# Side-chain replacements in a nanobody directed at an acidic transposase surface

The site on this target, a transposase IS200-like domain-containing protein from Cytophagia, is crowded with carboxylates, interspersed with a few aromatic, aliphatic and basic side chains. Carboxylates are costly to remove from water, so a binder has to cover this surface while compensating for the hydration it displaces. The binder here is a 126-residue nanobody (VHH).

Target sequence: MDEDFPEHHYIGFFTATVLRWKNLLSPEKYKNLIIKSLDFLVTKKRAKIYGFVIMPNHIHILWKIQPPHKLKEVQRDFLKFTAQKISQDLKKYHPEVLSFFKVKTSDRKYQFWQKQSRNALYDSREVIEQKLDYIHNNPFQGKWMLANSLDEYLYSSYRFYEYDDDTYNFLSHYMEVFE

Starting nanobody sequence: EVQLVESGGGLVQPGGSLRLSCAASGFKFYAYHMYWVRQAPGKGLEWVATIKSFRDRKYYVDSVKGRFTISRDNAKKSLYLQMNSLRAEDTAVYYCARAPGPLPDPREVTDDTIYRGQGTLVTVSS

A model of the two together, with the target as the first chain:
Amino acid sequence: MDEDFPEHHYIGFFTATVLRWKNLLSPEKYKNLIIKSLDFLVTKKRAKIYGFVIMPNHIHILWKIQPPHKLKEVQRDFLKFTAQKISQDLKKYHPEVLSFFKVKTSDRKYQFWQKQSRNALYDSREVIEQKLDYIHNNPFQGKWMLANSLDEYLYSSYRFYEYDDDTYNFLSHYMEVFE
Amino acid sequence: EVQLVESGGGLVQPGGSLRLSCAASGFKFYAYHMYWVRQAPGKGLEWVATIKSFRDRKYYVDSVKGRFTISRDNAKKSLYLQMNSLRAEDTAVYYCARAPGPLPDPREVTDDTIYRGQGTLVTVSS
Repeated sequence: MDEDFPEHHYIGFFTATVLRWKNLLSPEKYKNLIIKSLDFLVTKKRAKIYGFVIMPNHIHILWKIQPPHKLKEVQRDFLKFTAQKISQDLKKYHPEVLSFFKVKTSDRKYQFWQKQSRNALYDSREVIEQKLDYIHNNPFQGKWMLANSLDEYLYSSYRFYEYDDDTYNFLSHYMEVFE
Repeated sequence: EVQLVESGGGLVQPGGSLRLSCAASGFKFYAYHMYWVRQAPGKGLEWVATIKSFRDRKYYVDSVKGRFTISRDNAKKSLYLQMNSLRAEDTAVYYCARAPGPLPDPREVTDDTIYRGQGTLVTVSS
């Protein structure tokens, strides 16, 4: 009896961080793998995605988990699938990088995501808008200057909201939750 | 089908005020940036104002800043333009508009870059 969970009604702000804060996601091929995995979640009706950013060492996703799926299952499957695909590519093309991700836990030889991910639920339009601004500016905060302008950083939902860019056609507008 | 219906135009004296309305249907209004554009007699289309779908961010052509206010009501699927301190040069047909795709510079509007209604005439004259 799991159909009436808060994650089905409220937008979640999900954060996953690469193990030891390594810049594993700097190559475009790994960012594109994350994007394809987000598209898969939408295509399989496991989540609606309202915003995202892919940083070299972490990701943020604004999403709402769709019944009958559960947050913990969607999170686990997403992180497991992306880790498996990255591991396959590293073993074939970048085996020297694998040592940074070697671990001595349970059945896994390698770990790419920190074990603790975060998902906070929000029901306020204003807070969701603040989170969207936060993630869209993240490539330009602190030490990051990942592009010359917000327009030019392709690995976020910024252009969807600013220009109605349909490159990431799996995105939904956050206002649908408040209509 | 996308429909945009403007209303609220009329004859007004310089210094007067008008409020234009636009009723939208046939699309998810809340998800789109909305625009007011105008066409003075014998002139091309001129961008007047933008209201973004994200946080209702508002932008205006310099000639109307401080005088015009764009707003939207997503529940009513309506777009508005409050025009104060009207001048003779504001005389034009005003159109409510939505872009079919990215519009990186709204100052470059053309018939090919927007969906618009039939317009509402604003005449500012003594």

The structures and binding effects described, however plausible, are computed predictions and not measurements. Numbering is sequential along each chain, without an antibody scheme, and every residue cited from 125 upward is the target's.

In the starting model, CDR1 lies against target residues 161–164 and 173–179, while CDR2 also reaches the helical stretch from R125 to D133. Each variant is made from, and compared with, the best design so far, called the parent.

## Y30K

Y30K sends predicted binding sharply downward. The parent's Y30, in CDR1, rests against target H173, M175, E176 and E179, whereas the variant cannot be placed reliably. Lysine suits the nearby glutamates in charge, but in this parent that apparently does not compensate for losing the ring's broad packing surface.

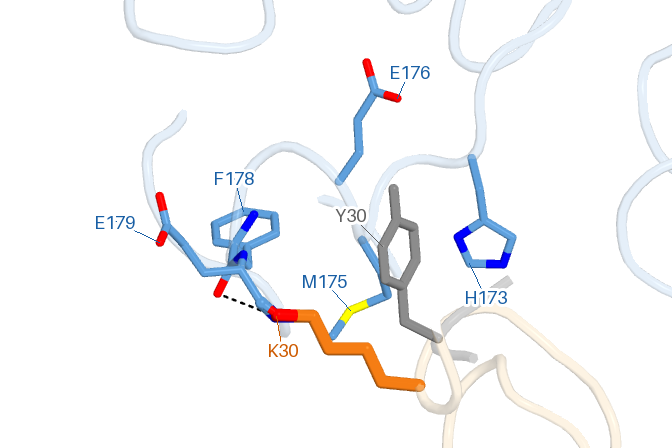
Y30K is shown near target H173, M175, E176 and E179, with the old side chain gray, the new one orange and target residues blue. In every panel, a dashed line is a polar contact in that particular model; the description keeps to bonds found in a majority of the models.

## H33R and R55Y

H33R with R55Y is a heavy loser for predicted binding. In the parent, H33 of CDR1 hydrogen-bonds to the backbone of target Y161 and E162, and R55 of CDR2 forms salt bridges with E129 and D133. No dependable bound arrangement emerges for the variant. Added length at 33 and lost charge at 55 are both plausible causes.

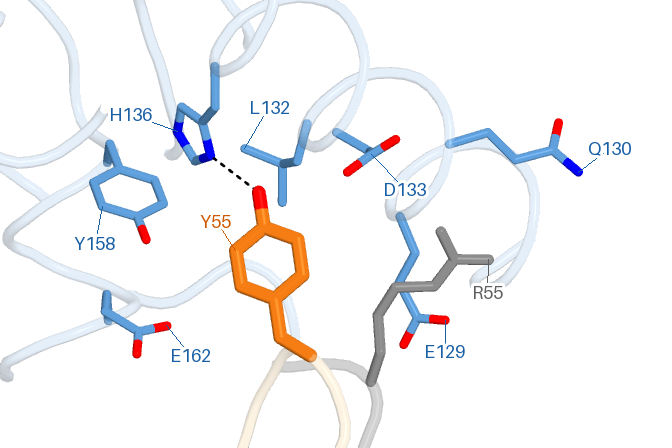
R55Y is shown with target E129, Q130, L132 and D133.

## P100T

P100T modifies CDR3, and predicted affinity rises. Neither proline nor threonine touches the target steadily, but binder P104 gains packing against target Y163. Releasing proline's backbone constraint may let the loop settle closer to the surface. This variant becomes the parent.

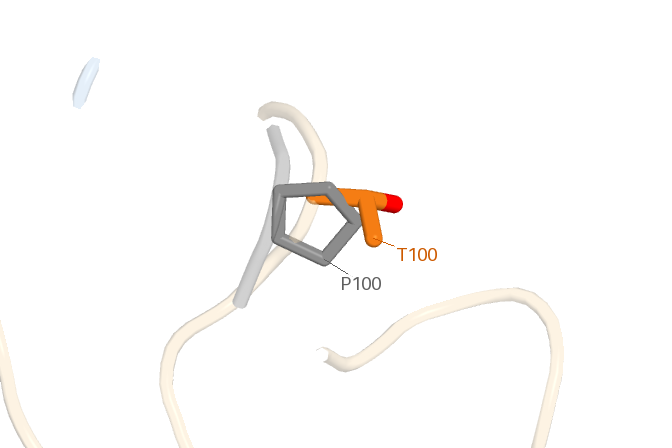
P100T is shown with no target residue close enough to draw.

## D56W and P102Y

D56W with P102Y seems to hurt modelled binding. Binder D56, in CDR2, only grazes target R125 in this parent, and tryptophan merely brushes R125 and M175. In CDR3, Y102 exchanges proline's faint contacts for packing on target R159 and Y163 and a hydrogen bond to R159. These gains do not explain the decline, which may reflect the removal of an acid near R125.

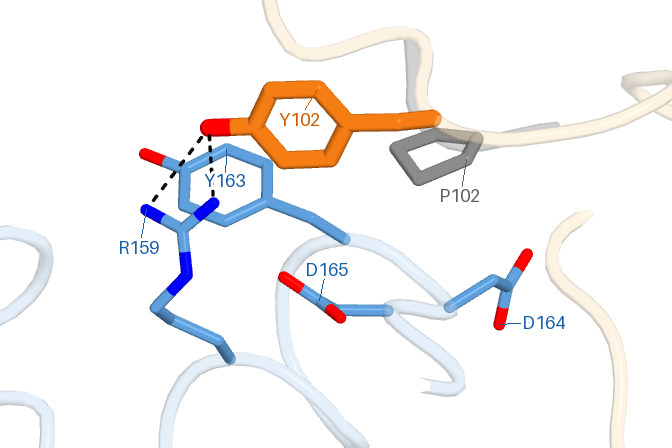
P102Y is shown with target R159, Y163, D164 and D165.

## S53L and R57W

S53L with R57W is predicted to give a far looser binder than the parent. Within CDR2, the small S53 hydrogen-bonds to target H173, and R57 pairs with target D133. Leucine cannot make that hydrogen bond, tryptophan carries no charge, and both are bulky. The variant's position on the target is uncertain, so its new contacts cannot be assigned.

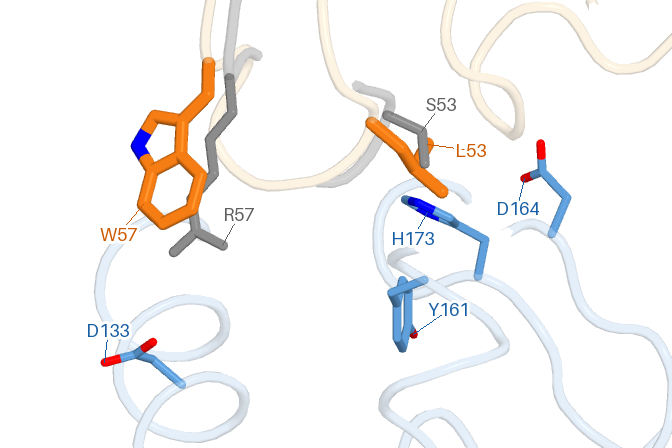
S53L and R57W are shown with target D133, Y161, D164 and H173.

## Y30F, K52R and F54I

For Y30F, K52R and F54I together, the predicted direction of binding is steeply downward. F30 loses contact with target H173, and R52 keeps the salt bridge to E162 but not lysine's hydrogen bond to its backbone. The parent's F54, in CDR2, lies against target E129, L132, D133, Y161 and Y174, of which isoleucine reaches only Y161. The bridge from binder R57 to D133 also disappears. Although the replacements are not separated, the result suggests that shape matters here even when chemical class is conserved.

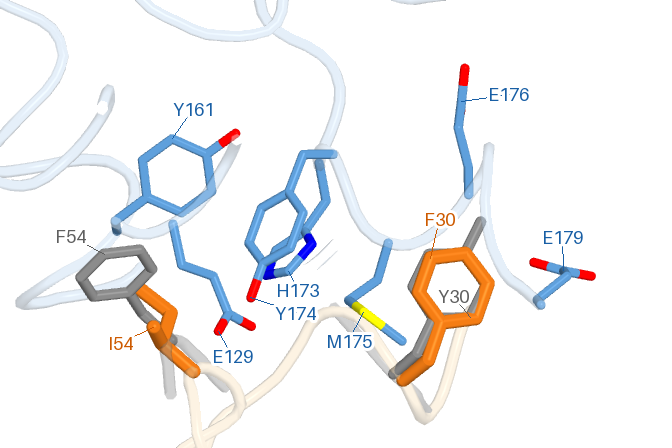
Y30F and F54I are shown with target E129, Y161, H173, Y174 and M175.

## K58I

K58I can be called neutral for predicted binding. Neither side chain at this CDR2 position engages the target persistently, which probably explains why the lost charge matters little. The parent keeps K58.

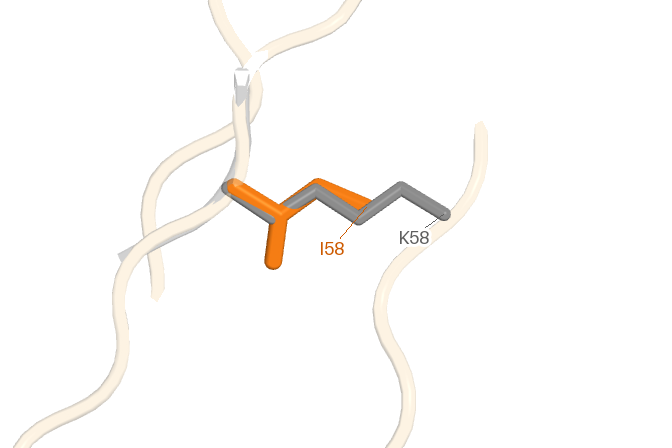
K58I is shown without target residues, none being near enough to draw.

## H33K

With H33K as the sole modification, predicted affinity falls sharply. Lysine keeps the hydrogen bond to the backbone of target E162 and the contact with Y163. It loses histidine's bond to Y161 and its packing on E162 and D164, although binder K52 gains packing on E162. A long, flexible cation appears to fit this position poorly despite the surrounding acids.

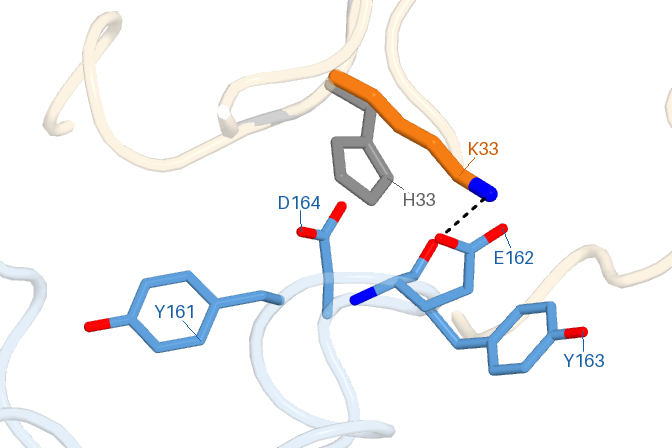
H33K is shown with target Y161, E162, Y163 and D164.

## S53T, R55L and D56I

S53T, R55L and D56I together seem to hurt computed binding badly. T53 preserves serine's contacts with target H173. L55 lies against D133 but cannot form arginine's salt bridges to E129 and D133, and I56 loses a marginal contact with R125. Binder R57 gains a bridge to target E162. Placing a hydrocarbon beside the helix carboxylates is a likely cost, though R55L is not tested alone.

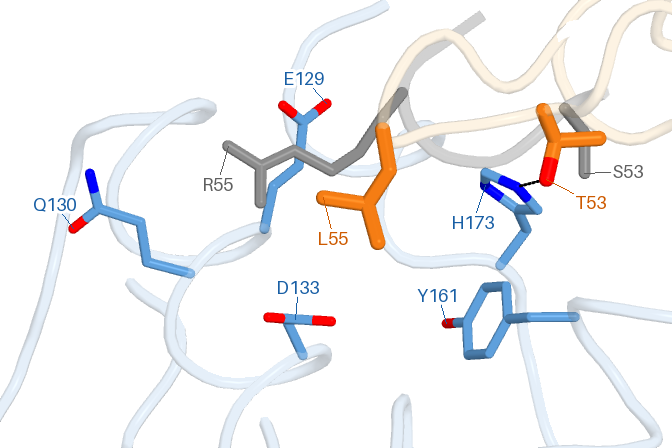
R55L and S53T are shown with target E129, D133, Y161 and H173.

## R55Y, R57H and P102M

R55Y, R57H and P102M are expected to make the binder much looser than the parent. Y55 still touches target E129 but forms no salt bridges, and H57 gives up the pairing with D133. M102 sits more fully against Y163 and D165 than proline does, while binder H33 loses its packing on D164. The added CDR3 contact apparently cannot offset these losses.

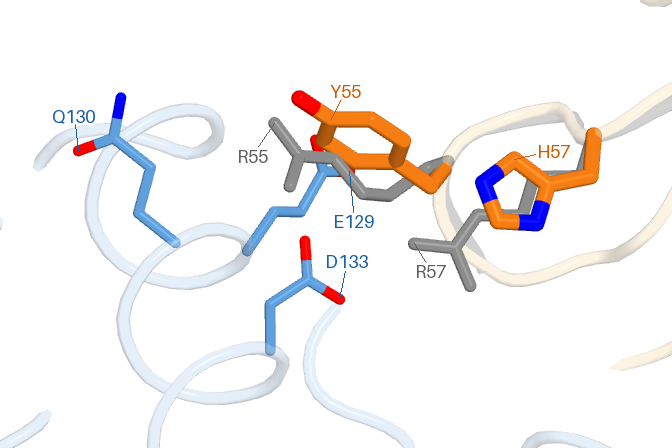
R55Y and R57H are shown with target E129, Q130 and D133.

## S53Q and R55H

S53Q with R55H moves predicted binding far downward. Glutamine lengthens the side chain that fits against target H173, and histidine, shorter than arginine and mostly neutral, is a poor substitute in the salt bridges to E129 and D133. Either could be responsible, as the model yields no trustworthy complex.

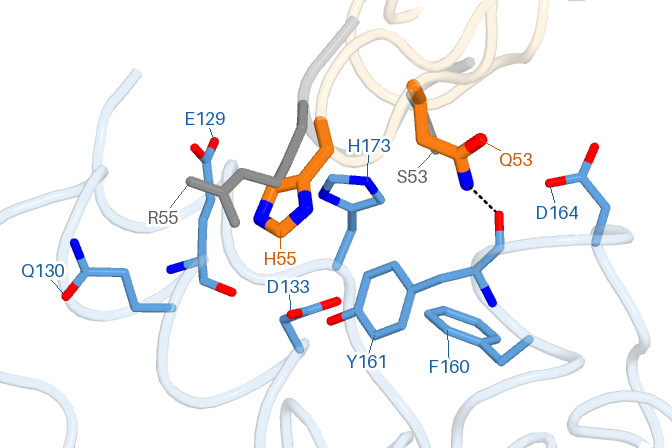
S53Q and R55H are shown with target E129, D133, Y161 and H173.

## Y30R, H33K and P102H

The combination of Y30R, H33K and P102H loses by a wide margin in predicted binding. R30 forms salt bridges with target E176 and E179 but abandons H173 and M175. K33 retains only the bond to the E162 backbone, and H102 settles against Y163. Elsewhere, binder K52, F54 and P104 lose contacts while Y32 and R55 gain some. Because H33K is damaging alone, the effect of the other replacements is unclear, but the new ion pairs do not rescue the variant.

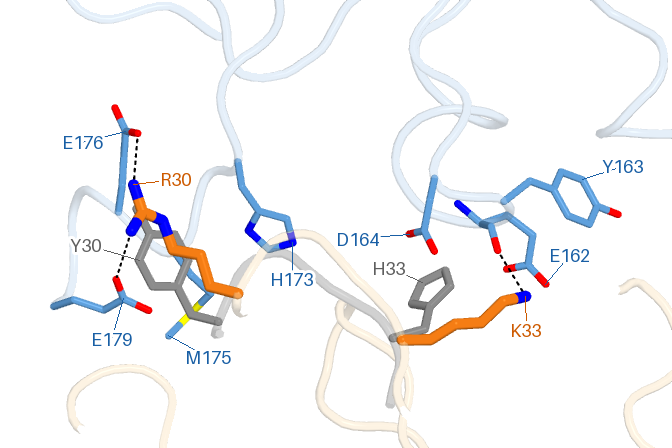
Y30R and H33K are shown with target E162, D164, M175, E176 and E179.

## K52H and R57Y

When K52H and R57Y modify CDR2, expected affinity falls steeply. The parent's K52 engages both the carboxylate and the backbone of target E162, and R57 bridges to D133. The variant finds no well-defined placement, plausibly because largely neutral rings cannot replace these ion pairs.

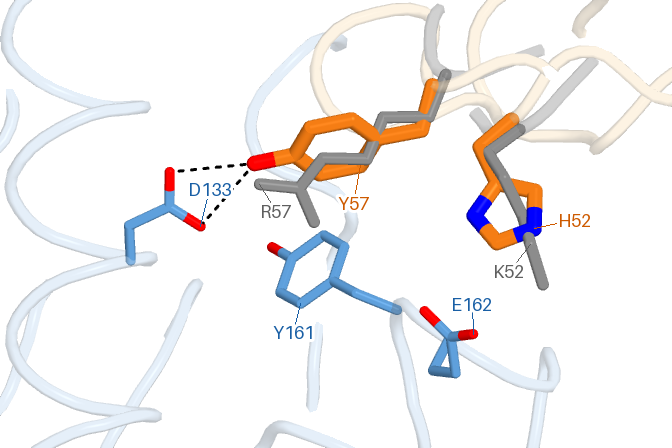
K52H and R57Y are shown with target D133, Y161 and E162.

## H33F, F54T and R55H

H33F, F54T and R55H appear to harm predicted binding severely. Phenylalanine lacks the polar atoms with which H33 bonds to the target backbone. Threonine is too small to copy the packing of F54 around L132 and Y174, and histidine lacks the dependable charge of R55. These are chemical inferences, since the variant's bound geometry is unresolved.

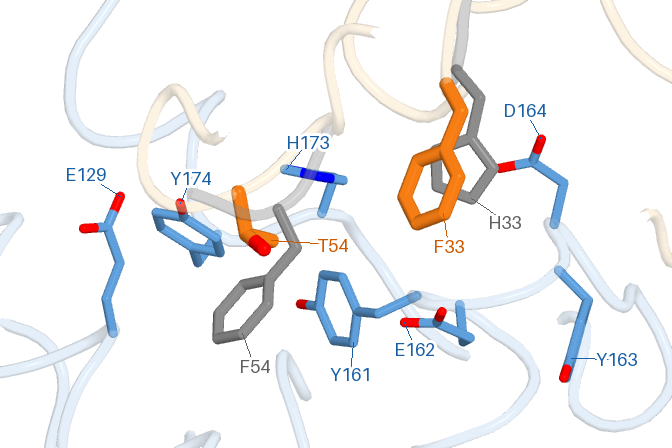
F54T and H33F are shown with target E129, Y161, E162, D164 and Y174.

## Y30K, H33N and S53P

Y30K, H33N and S53P are predicted to give a tighter binder than the parent. K30 keeps packing on target M175 and E176, loses H173 and E179, and hydrogen-bonds to the backbone of F178. N33 drops the bond to Y161, keeps the bond to the E162 backbone and the packing on D164, and adds a hydrogen bond to D164. P53 lacks serine's hydroxyl but still rests on H173, and its backbone hydrogen-bonds to R125 and Y174.

Nearby, binder K28 gains a salt bridge with target E176, R55 exchanges its bridge to E129 for a hydrogen bond through its own backbone, and F54 leaves Y161. Since Y30K alone fares very poorly in the starting design, the gain plausibly comes from the compact amide at 33, a stiffened CDR2, or both, but neither is isolated. All three replacements pass into the new parent.

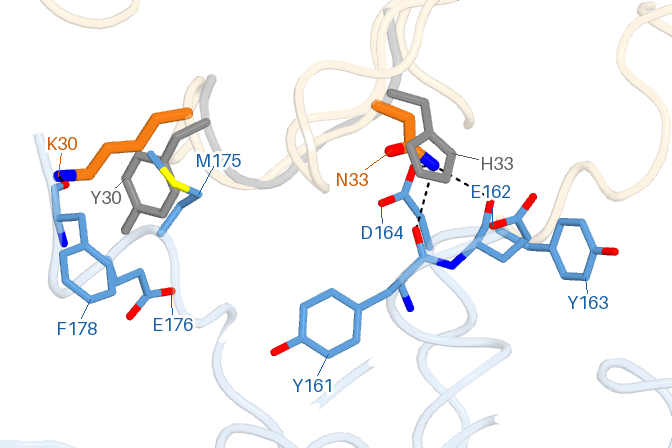
H33N and Y30K are shown with target E162, D164, M175, E176 and F178.

## K30Y and E108R

K30Y with E108R is a winner for predicted binding. The restored tyrosine lies against target M175, E176 and E179, giving up lysine's bond to F178, and binder K28 loses its contacts with E176. Binder Y32 gains packing on D164, and N33 now bonds to D164 through its backbone. Position 108, in CDR3, has no stable target contact before or after, although reversing its charge may favor approach to an acidic surface. The two contributions cannot be separated, and both replacements are kept.

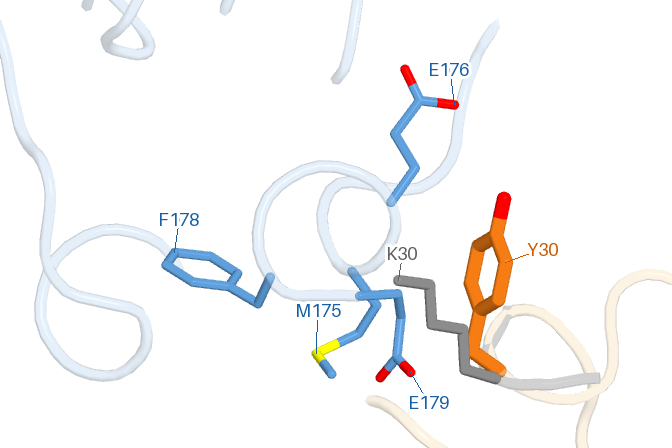
K30Y is shown with target M175, E176, F178 and E179.

## H33N, S53P, P100T and E108R combined

The best design overall carries H33N, S53P, P100T and E108R, with position 30 back at its original tyrosine. It is predicted to bind far better than the starting nanobody, and its interface is modelled with confidence.

Final nanobody sequence: EVQLVESGGGLVQPGGSLRLSCAASGFKFYAYNMYWVRQAPGKGLEWVATIKPFRDRKYYVDSVKGRFTISRDNAKKSLYLQMNSLRAEDTAVYYCARATGPLPDPRRVTDDTIYRGQGTLVTVSS

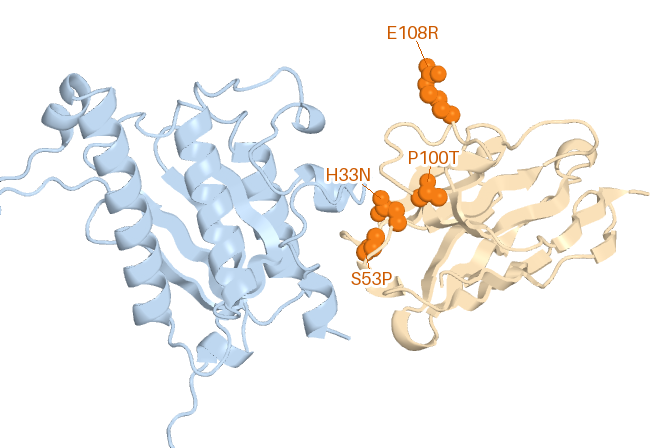
The final complex is shown with the target pale blue, the binder pale orange and the side chains that differ from the start as orange spheres.

## What the predictions favor at this site

The predictions favor an interface carried by CDR1 and CDR2. In CDR2, this means lysine at 52 for target E162, arginines at 55 and 57 for the acidic helix around E129 and D133, and phenylalanine at 54 against L132 and Y174. Position 53 suits a compact residue beside target H173, with proline in the best design, and D56 supplies an acid for target R125. In CDR1, the favored residues are tyrosine at 30, spread over target M175, E176 and E179, and a compact hydrogen-bonding side chain such as asparagine at 33, next to E162 and D164. CDR3 packs through P102 and P104 and appears to benefit indirectly from threonine at 100, and possibly from arginine at 108.

The predictions disfavor long cations at 33, so an acidic surface does not reward positive charge everywhere. Variants that remove the charge at 52, 55 or 57, lose the ring at 54, or place leucine or glutamine at 53 also fare badly, although that evidence comes entirely from combined replacements.